# Mutating an antibody Fv against UPF0251 protein A2X35_07580

Our target is the UPF0251 protein A2X35_07580, from unclassified Elusimicrobiota, or possibly one domain of it. The site combines a helical surface with neighbouring loops, including a stretch near the C-terminus.

Here is the target: MTRPLKCRKITAEPRAYYFKPRAVPMCELEEVSLRLDEFQALKLSEVDGKEQAEAAAAMKISRQTFGNILASARRKIADAVVNGKALKIDCRLAGTKKA

Here is the starting antibody Fv: VH: EVQLVQSGAEVKKPGESLKISCKGSGYNFLIAFMGWVRQMPGKGLEWMGDIVPLLQHTYYSEKFKVQVTISADKSISTAYLQWSSLKASDTAMYYCARGDSLSPRGLDYWGQGTLVTVSS VL: DIVMTQTPLSLSVTPGQPASISCRSSQSVVDSKGYTYFHWYLQKPGQSPQLLIYEASKRFEGVPDRFSGSGSGTDFTLKISRVEAEDVGVYYCMQDDQVPNTFGQGTKVEIK

Every structure and binding effect we discuss is a computed prediction, with nothing measured at the bench. Residues are numbered sequentially along each chain, without an antibody numbering scheme.

At the start, heavy-chain CDR-H1 and CDR-H2 meet the target helix bearing L36, D37, F39 and Q40, while CDR-H3 and the light chain meet the target loop from R92 to G95. We build each mutant on the best design so far, the incumbent, and compare the two.

Mutant 1. Swap in heavy-chain H57K and the binder is predicted to bind much like the incumbent. This CDR-H2 histidine rests against target Y17 and C91. Lysine keeps only Y17, while light-chain D96 picks up target A94. The ring seems dispensable, but with nothing gained overall, histidine stays.

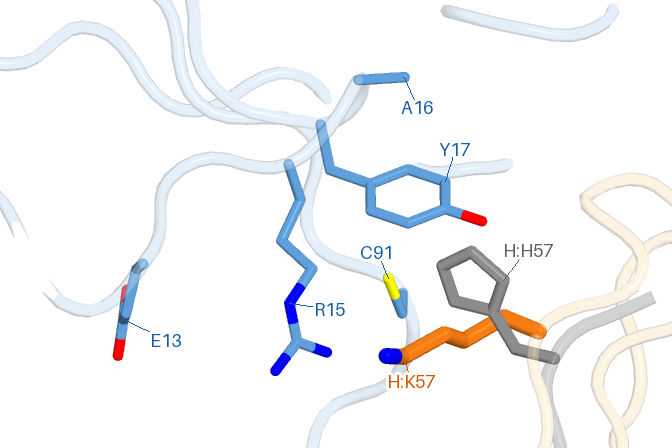
Heavy-chain H57K near target Y17 and C91, with the old side chain gray, the new one orange and target residues blue. These views use one predicted model apiece and draw its polar contacts as dashes; some don't hold up in repeat predictions, and the text doesn't count them.

Mutant 2. With light-chain Y35P, the modelled grip on the target loosens. The CDR-L1 tyrosine only grazes target L93, yet the proline mutant cannot be placed reliably. So small a contact hardly explains the loss; perhaps proline's constrained backbone distorts the loop. We keep tyrosine.

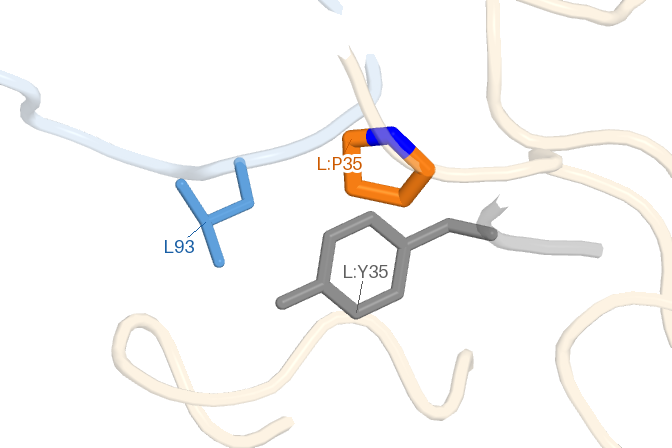
Light-chain Y35P beside target L93.

Mutant 3. Light-chain Y37F is likely a wash, by prediction. This CDR-L1 tyrosine lies against target L93 and A94 and hydrogen-bonds to the L93 backbone. Phenylalanine gives up that bond but still touches both residues, suggesting that the ring matters more than its hydroxyl. The incumbent stands.

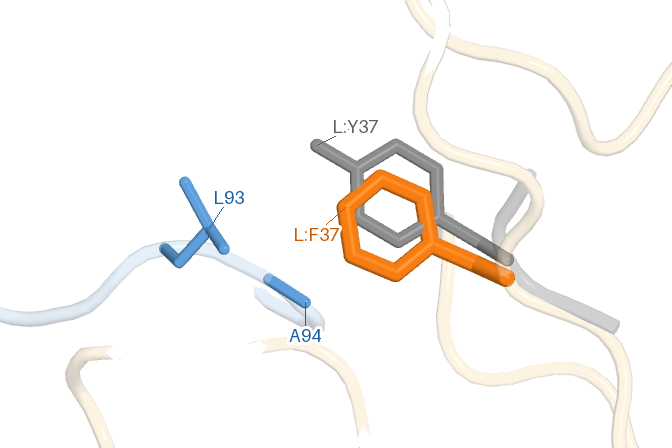
Light-chain Y37F with target L93 and A94.

Mutant 4. Introduced into the incumbent, heavy-chain V52P produces a large loss in predicted binding. Valine, in CDR-H2, only brushes target L36 and C91, and proline yields no trustworthy complex. Removing a backbone NH may unsettle the loop that presents heavy-chain L54 and L55 to the helix. Valine stays.

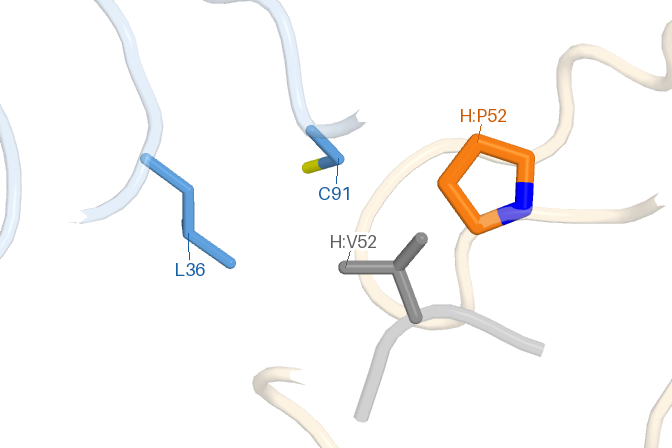
Heavy-chain V52P near target L36 and C91.

Mutant 5. In this model, light-chain V99D appears to leave the binder better at binding the target. The CDR-L3 valine touches target G95; aspartate instead forms a salt bridge with target R15. As the binder shifts, heavy-chain D50 moves its salt bridge from target R92 to R15, and heavy-chain Y59 leaves target T96 for R15. An acid plausibly suits these arginine-bearing loops, and this mutant becomes the incumbent.

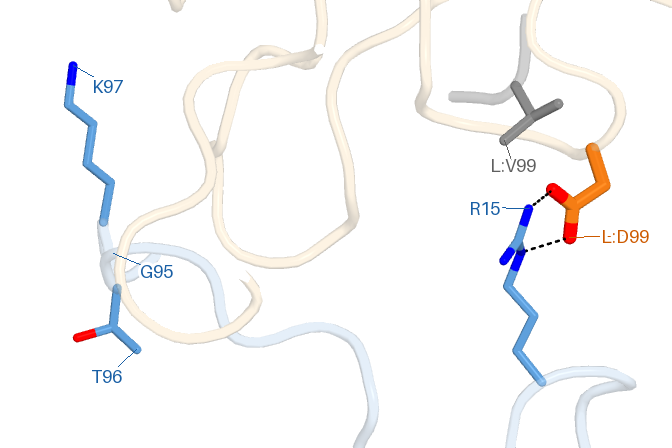
Light-chain V99D with target R15, G95, T96 and K97.

Mutant 6. Taken alone, heavy-chain I31L may well bind far less tightly than the incumbent, the prediction says. Isoleucine, in CDR-H1, nestles against target L36, D37 and Q40, whereas leucine gives no dependable placement. The two match in size and are both hydrophobic, so the position of the branch probably matters. We retain isoleucine.

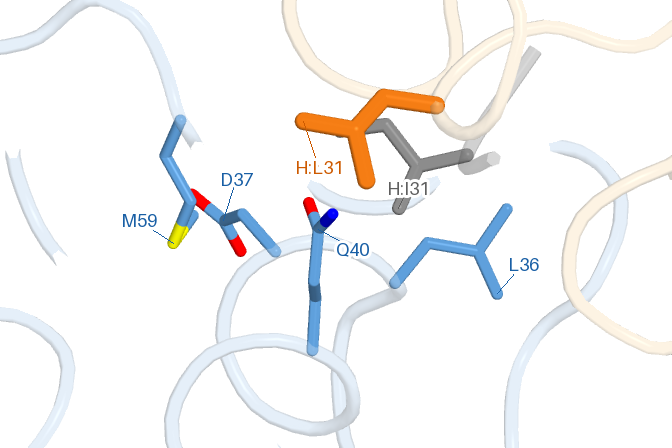
Heavy-chain I31L with target L36, D37, Q40 and M59.

Mutant 7. Swap in light-chain D96G and we end up with a weaker predicted binder. In the incumbent, this CDR-L3 aspartate just skims target R92. Glycine makes a backbone hydrogen bond with target K97, and the shifted complex brings light-chain Y37 against target T96 and K97. These added contacts don't explain the loss, though a floppier loop might. Aspartate stays.

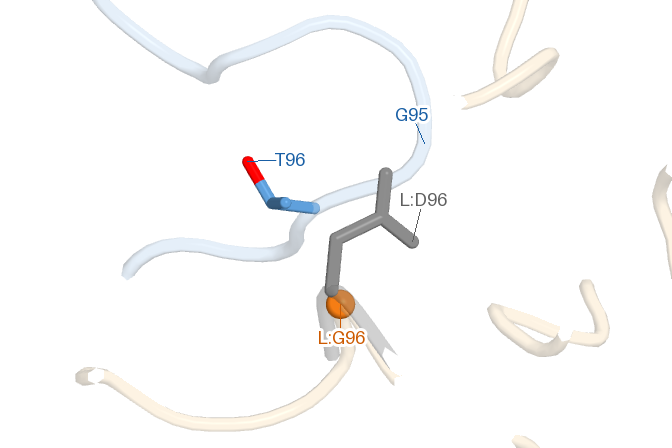
Light-chain D96G near target G95 and T96, with the old binder laid onto the new pose.

Mutant 8. The computed grip of the heavy-chain I31W mutant loosens sharply. Isoleucine's fit against target L36, D37 and Q40 gives way to an uncertain complex. Tryptophan may be too bulky, but since leucine also fares badly, a need for isoleucine's particular shape is the better inference. The incumbent is unchanged.

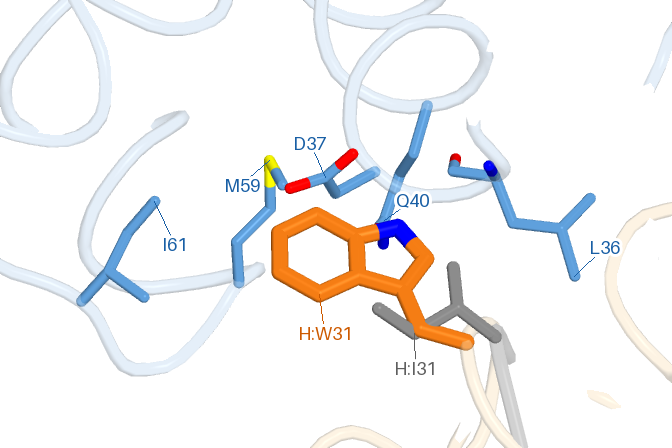
Heavy-chain I31W laid onto the earlier design's pose, near target L36, D37, Q40, M59 and I61.

Mutant 9. Heavy-chain L30E is likely an improvement in modelled binding. Leucine and glutamate alike only graze target Q40 from CDR-H1. The binder shifts, bringing heavy-chain K74 close to target K43, a pairing of like charges that should be unfavorable. Glutamate might soften that positive environment, but the contacts offer no clear explanation. We carry L30E forward alongside light-chain V99D.

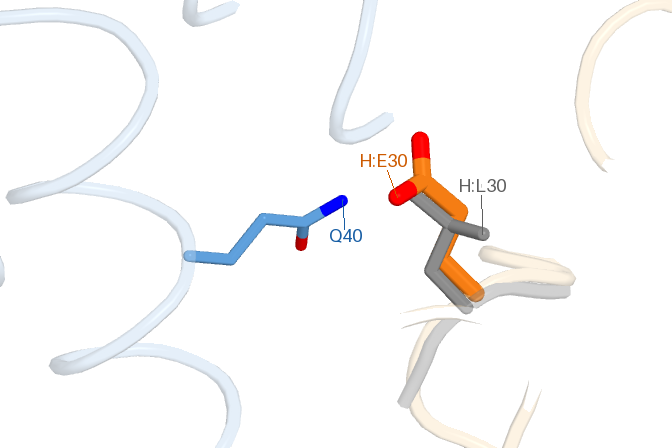
Heavy-chain L30E beside target Q40.

Mutant 10. Introduced into the incumbent, light-chain Y35R produces a loss in predicted binding. Tyrosine now lies against target A94 and G95, while arginine finds no lasting partner. The binder moves: heavy-chain F33 gains target R92 and the two lysines separate, but light-chain Y37 loses R92 and heavy-chain S101 loses its backbone hydrogen bond to target L93. Positive charge may suit this basic loop poorly, and tyrosine stays.

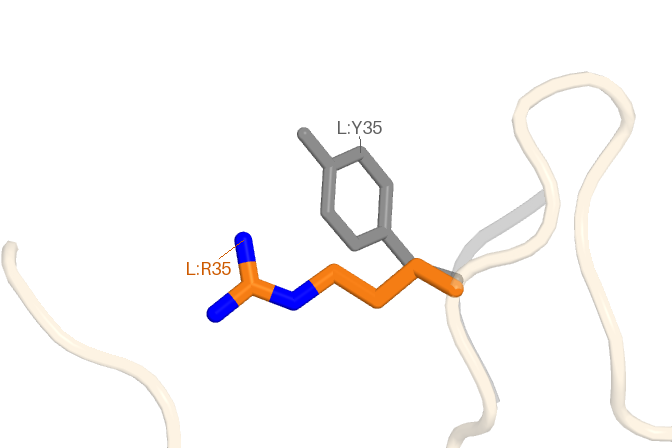
Light-chain Y35R, with the old binder laid onto the new pose and no target residue close enough to draw.

Mutant 11. In this model, light-chain N101F appears to make the binder better at holding the target. The CDR-L3 asparagine has no consistent target contact, but phenylalanine reaches target R92 and A94. In the rearranged complex, heavy-chain F33 trades target C91 for those same residues, heavy-chain D50 leaves its bridge with target R15 to lie against R92, and heavy-chain K74 moves away from target K43. The ring plausibly helps enclose R92. This is our new incumbent.

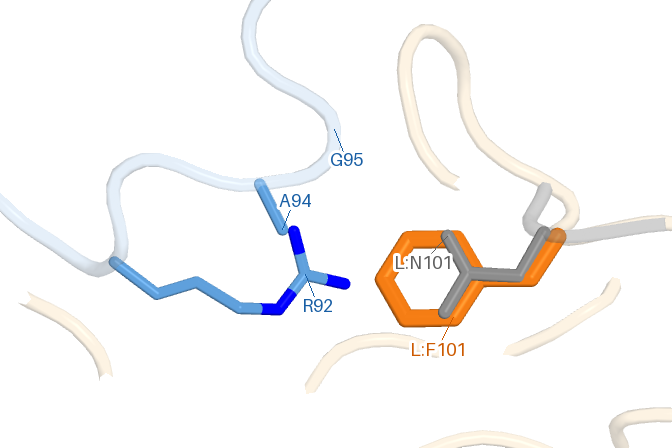
Light-chain N101F near target R92, A94 and G95, with the old binder laid onto the new pose.

Mutant 12. On its own, heavy-chain L54H may well bind far less tightly than the incumbent, as modelled. Leucine, in CDR-H2, presses against target F39 and Q40; with histidine, no convincing arrangement emerges. A flat, polar ring is probably a poor substitute for an aliphatic side chain beside F39. We keep leucine.

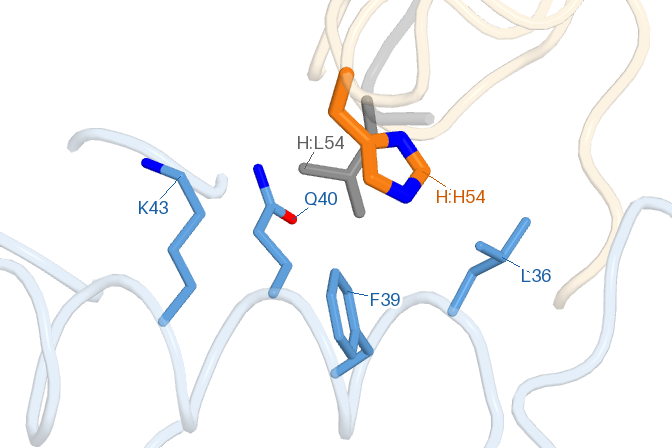
Heavy-chain L54H laid onto the earlier design's pose, near target L36, F39, Q40 and K43.

Mutant 13. Swap in heavy-chain N28I and the binder is expected to end up much weaker. This CDR-H1 asparagine hydrogen-bonds to target Q40 and leans on target M59. The isoleucine mutant cannot be positioned with confidence, and its side chain cannot make that bond, which may account for the loss. Asparagine stays.

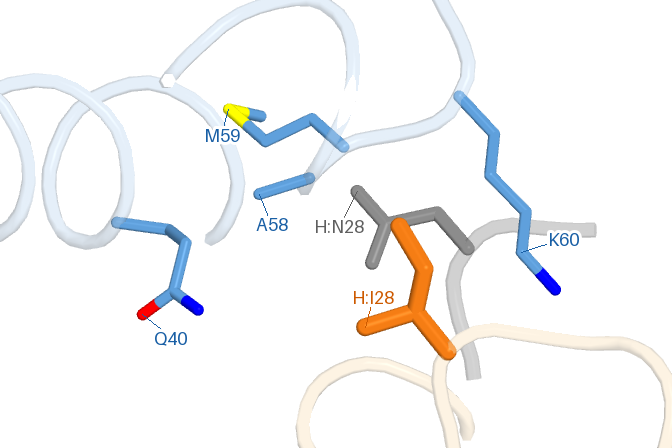
Heavy-chain N28I with target Q40, A58, M59 and K60.

Mutant 14. With heavy-chain Y27T, the predicted grip loosens. Both side chains make only glancing contact with target K60, so the contacts leave this unexplained. Tyrosine may support the shape of CDR-H1, and we retain it.

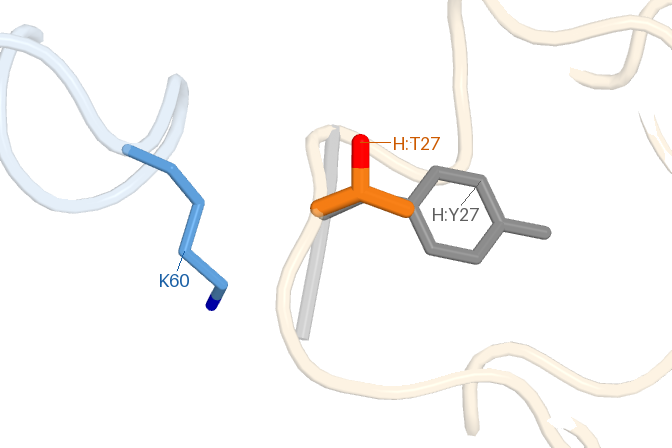
Heavy-chain Y27T beside target K60.

Mutant 15. Heavy-chain H57I is likely a wash in computed binding. Histidine now touches target R15 and C91, and isoleucine exchanges them for target Y17. Together with the earlier lysine, this suggests a tolerant position where quite different side chains find something to rest on. Histidine remains.

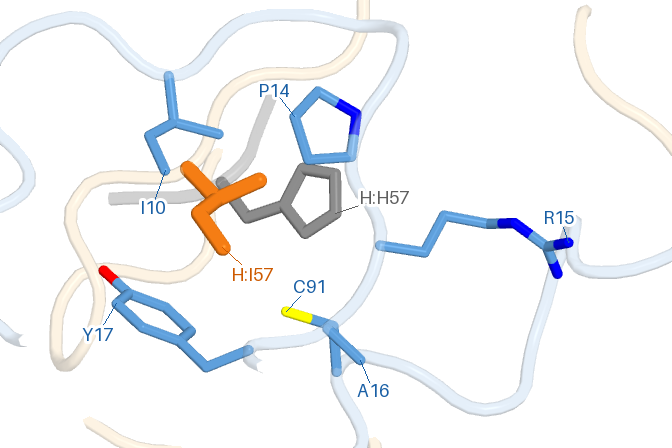
Heavy-chain H57I near target R15, Y17 and C91.

Mutant 16. Introduced into the incumbent, light-chain Y35L produces essentially no net change in predicted binding. Tyrosine now sits against target L93, which leucine only brushes, while heavy-chain L55 gains target C91. An uncharged, sizeable side chain may serve where proline and arginine do not, although those come from earlier incumbents. We stay with tyrosine.

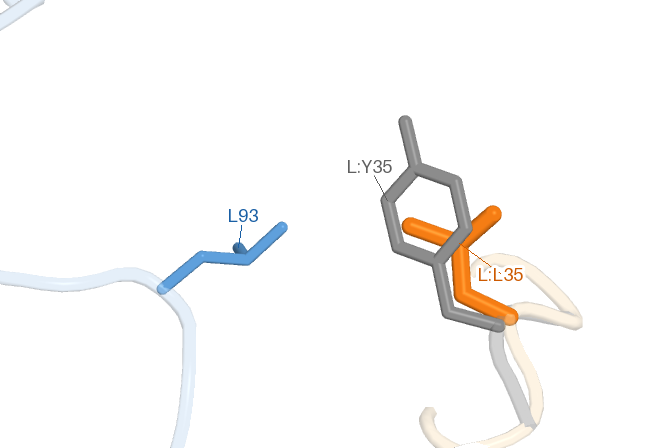
Light-chain Y35L beside target L93.

Mutant 17. In this model, heavy-chain T58Y appears to leave the binder far worse at binding the target. Neither residue holds a stable target contact from this CDR-H2 position. Yet the binder shifts, heavy-chain F33 loses target A94, and heavy-chain D50 and V52 no longer press against target R92. The bulky ring may disturb its neighbours, so threonine stays.

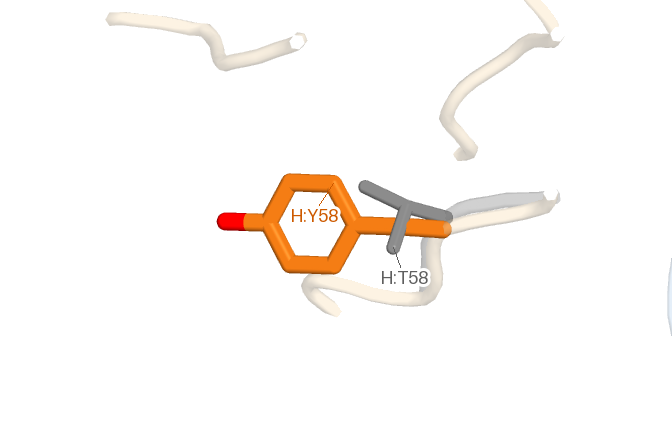
Heavy-chain T58Y, with the old binder laid onto the new pose and no target residue near enough to show.

The best design in the series carries light-chain V99D, heavy-chain L30E and light-chain N101F. Its predicted binding ranks far above the start, and its interface is modelled with confidence.

Here is its sequence: VH: EVQLVQSGAEVKKPGESLKISCKGSGYNFEIAFMGWVRQMPGKGLEWMGDIVPLLQHTYYSEKFKVQVTISADKSISTAYLQWSSLKASDTAMYYCARGDSLSPRGLDYWGQGTLVTVSS VL: DIVMTQTPLSLSVTPGQPASISCRSSQSVVDSKGYTYFHWYLQKPGQSPQLLIYEASKRFEGVPDRFSGSGSGTDFTLKISRVEAEDVGVYYCMQDDQDPFTFGQGTKVEIK

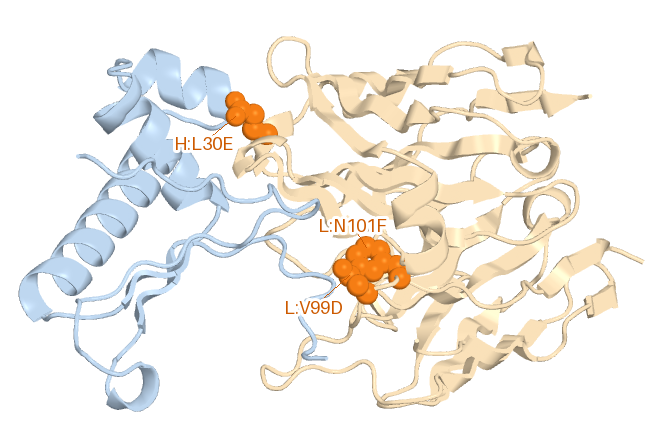
The whole final complex, with the target pale blue, the binder pale orange and side chains that differ from the start as orange spheres.

So what does this target want? At its helix, the predictions favor closely fitted heavy-chain residues: isoleucine at 31 against target L36, D37 and Q40, leucine at 54 against target F39, and asparagine at 28 to hydrogen-bond with Q40. Nearby, they prefer glutamate to leucine at heavy-chain 30, for uncertain reasons.

At the C-terminal loop, they favor acids and aromatic rings around target R92. In the final complex, light-chain D99 and heavy-chain D50 both form salt bridges with it, while light-chain F101 and heavy-chain F33 and Y59 lie against it. Light-chain 37 offers a ring to target L93 and A94, apparently with or without a hydroxyl. There is also latitude at heavy-chain 57, and light-chain 35 accepts leucine.

Finally, the predictions argue against proline at heavy-chain 52, proline or arginine at light-chain 35, and glycine at light-chain 96. They also discourage shrinking heavy-chain Y27 to threonine or enlarging heavy-chain T58 to tyrosine, a reminder that residues with little target contact can still matter.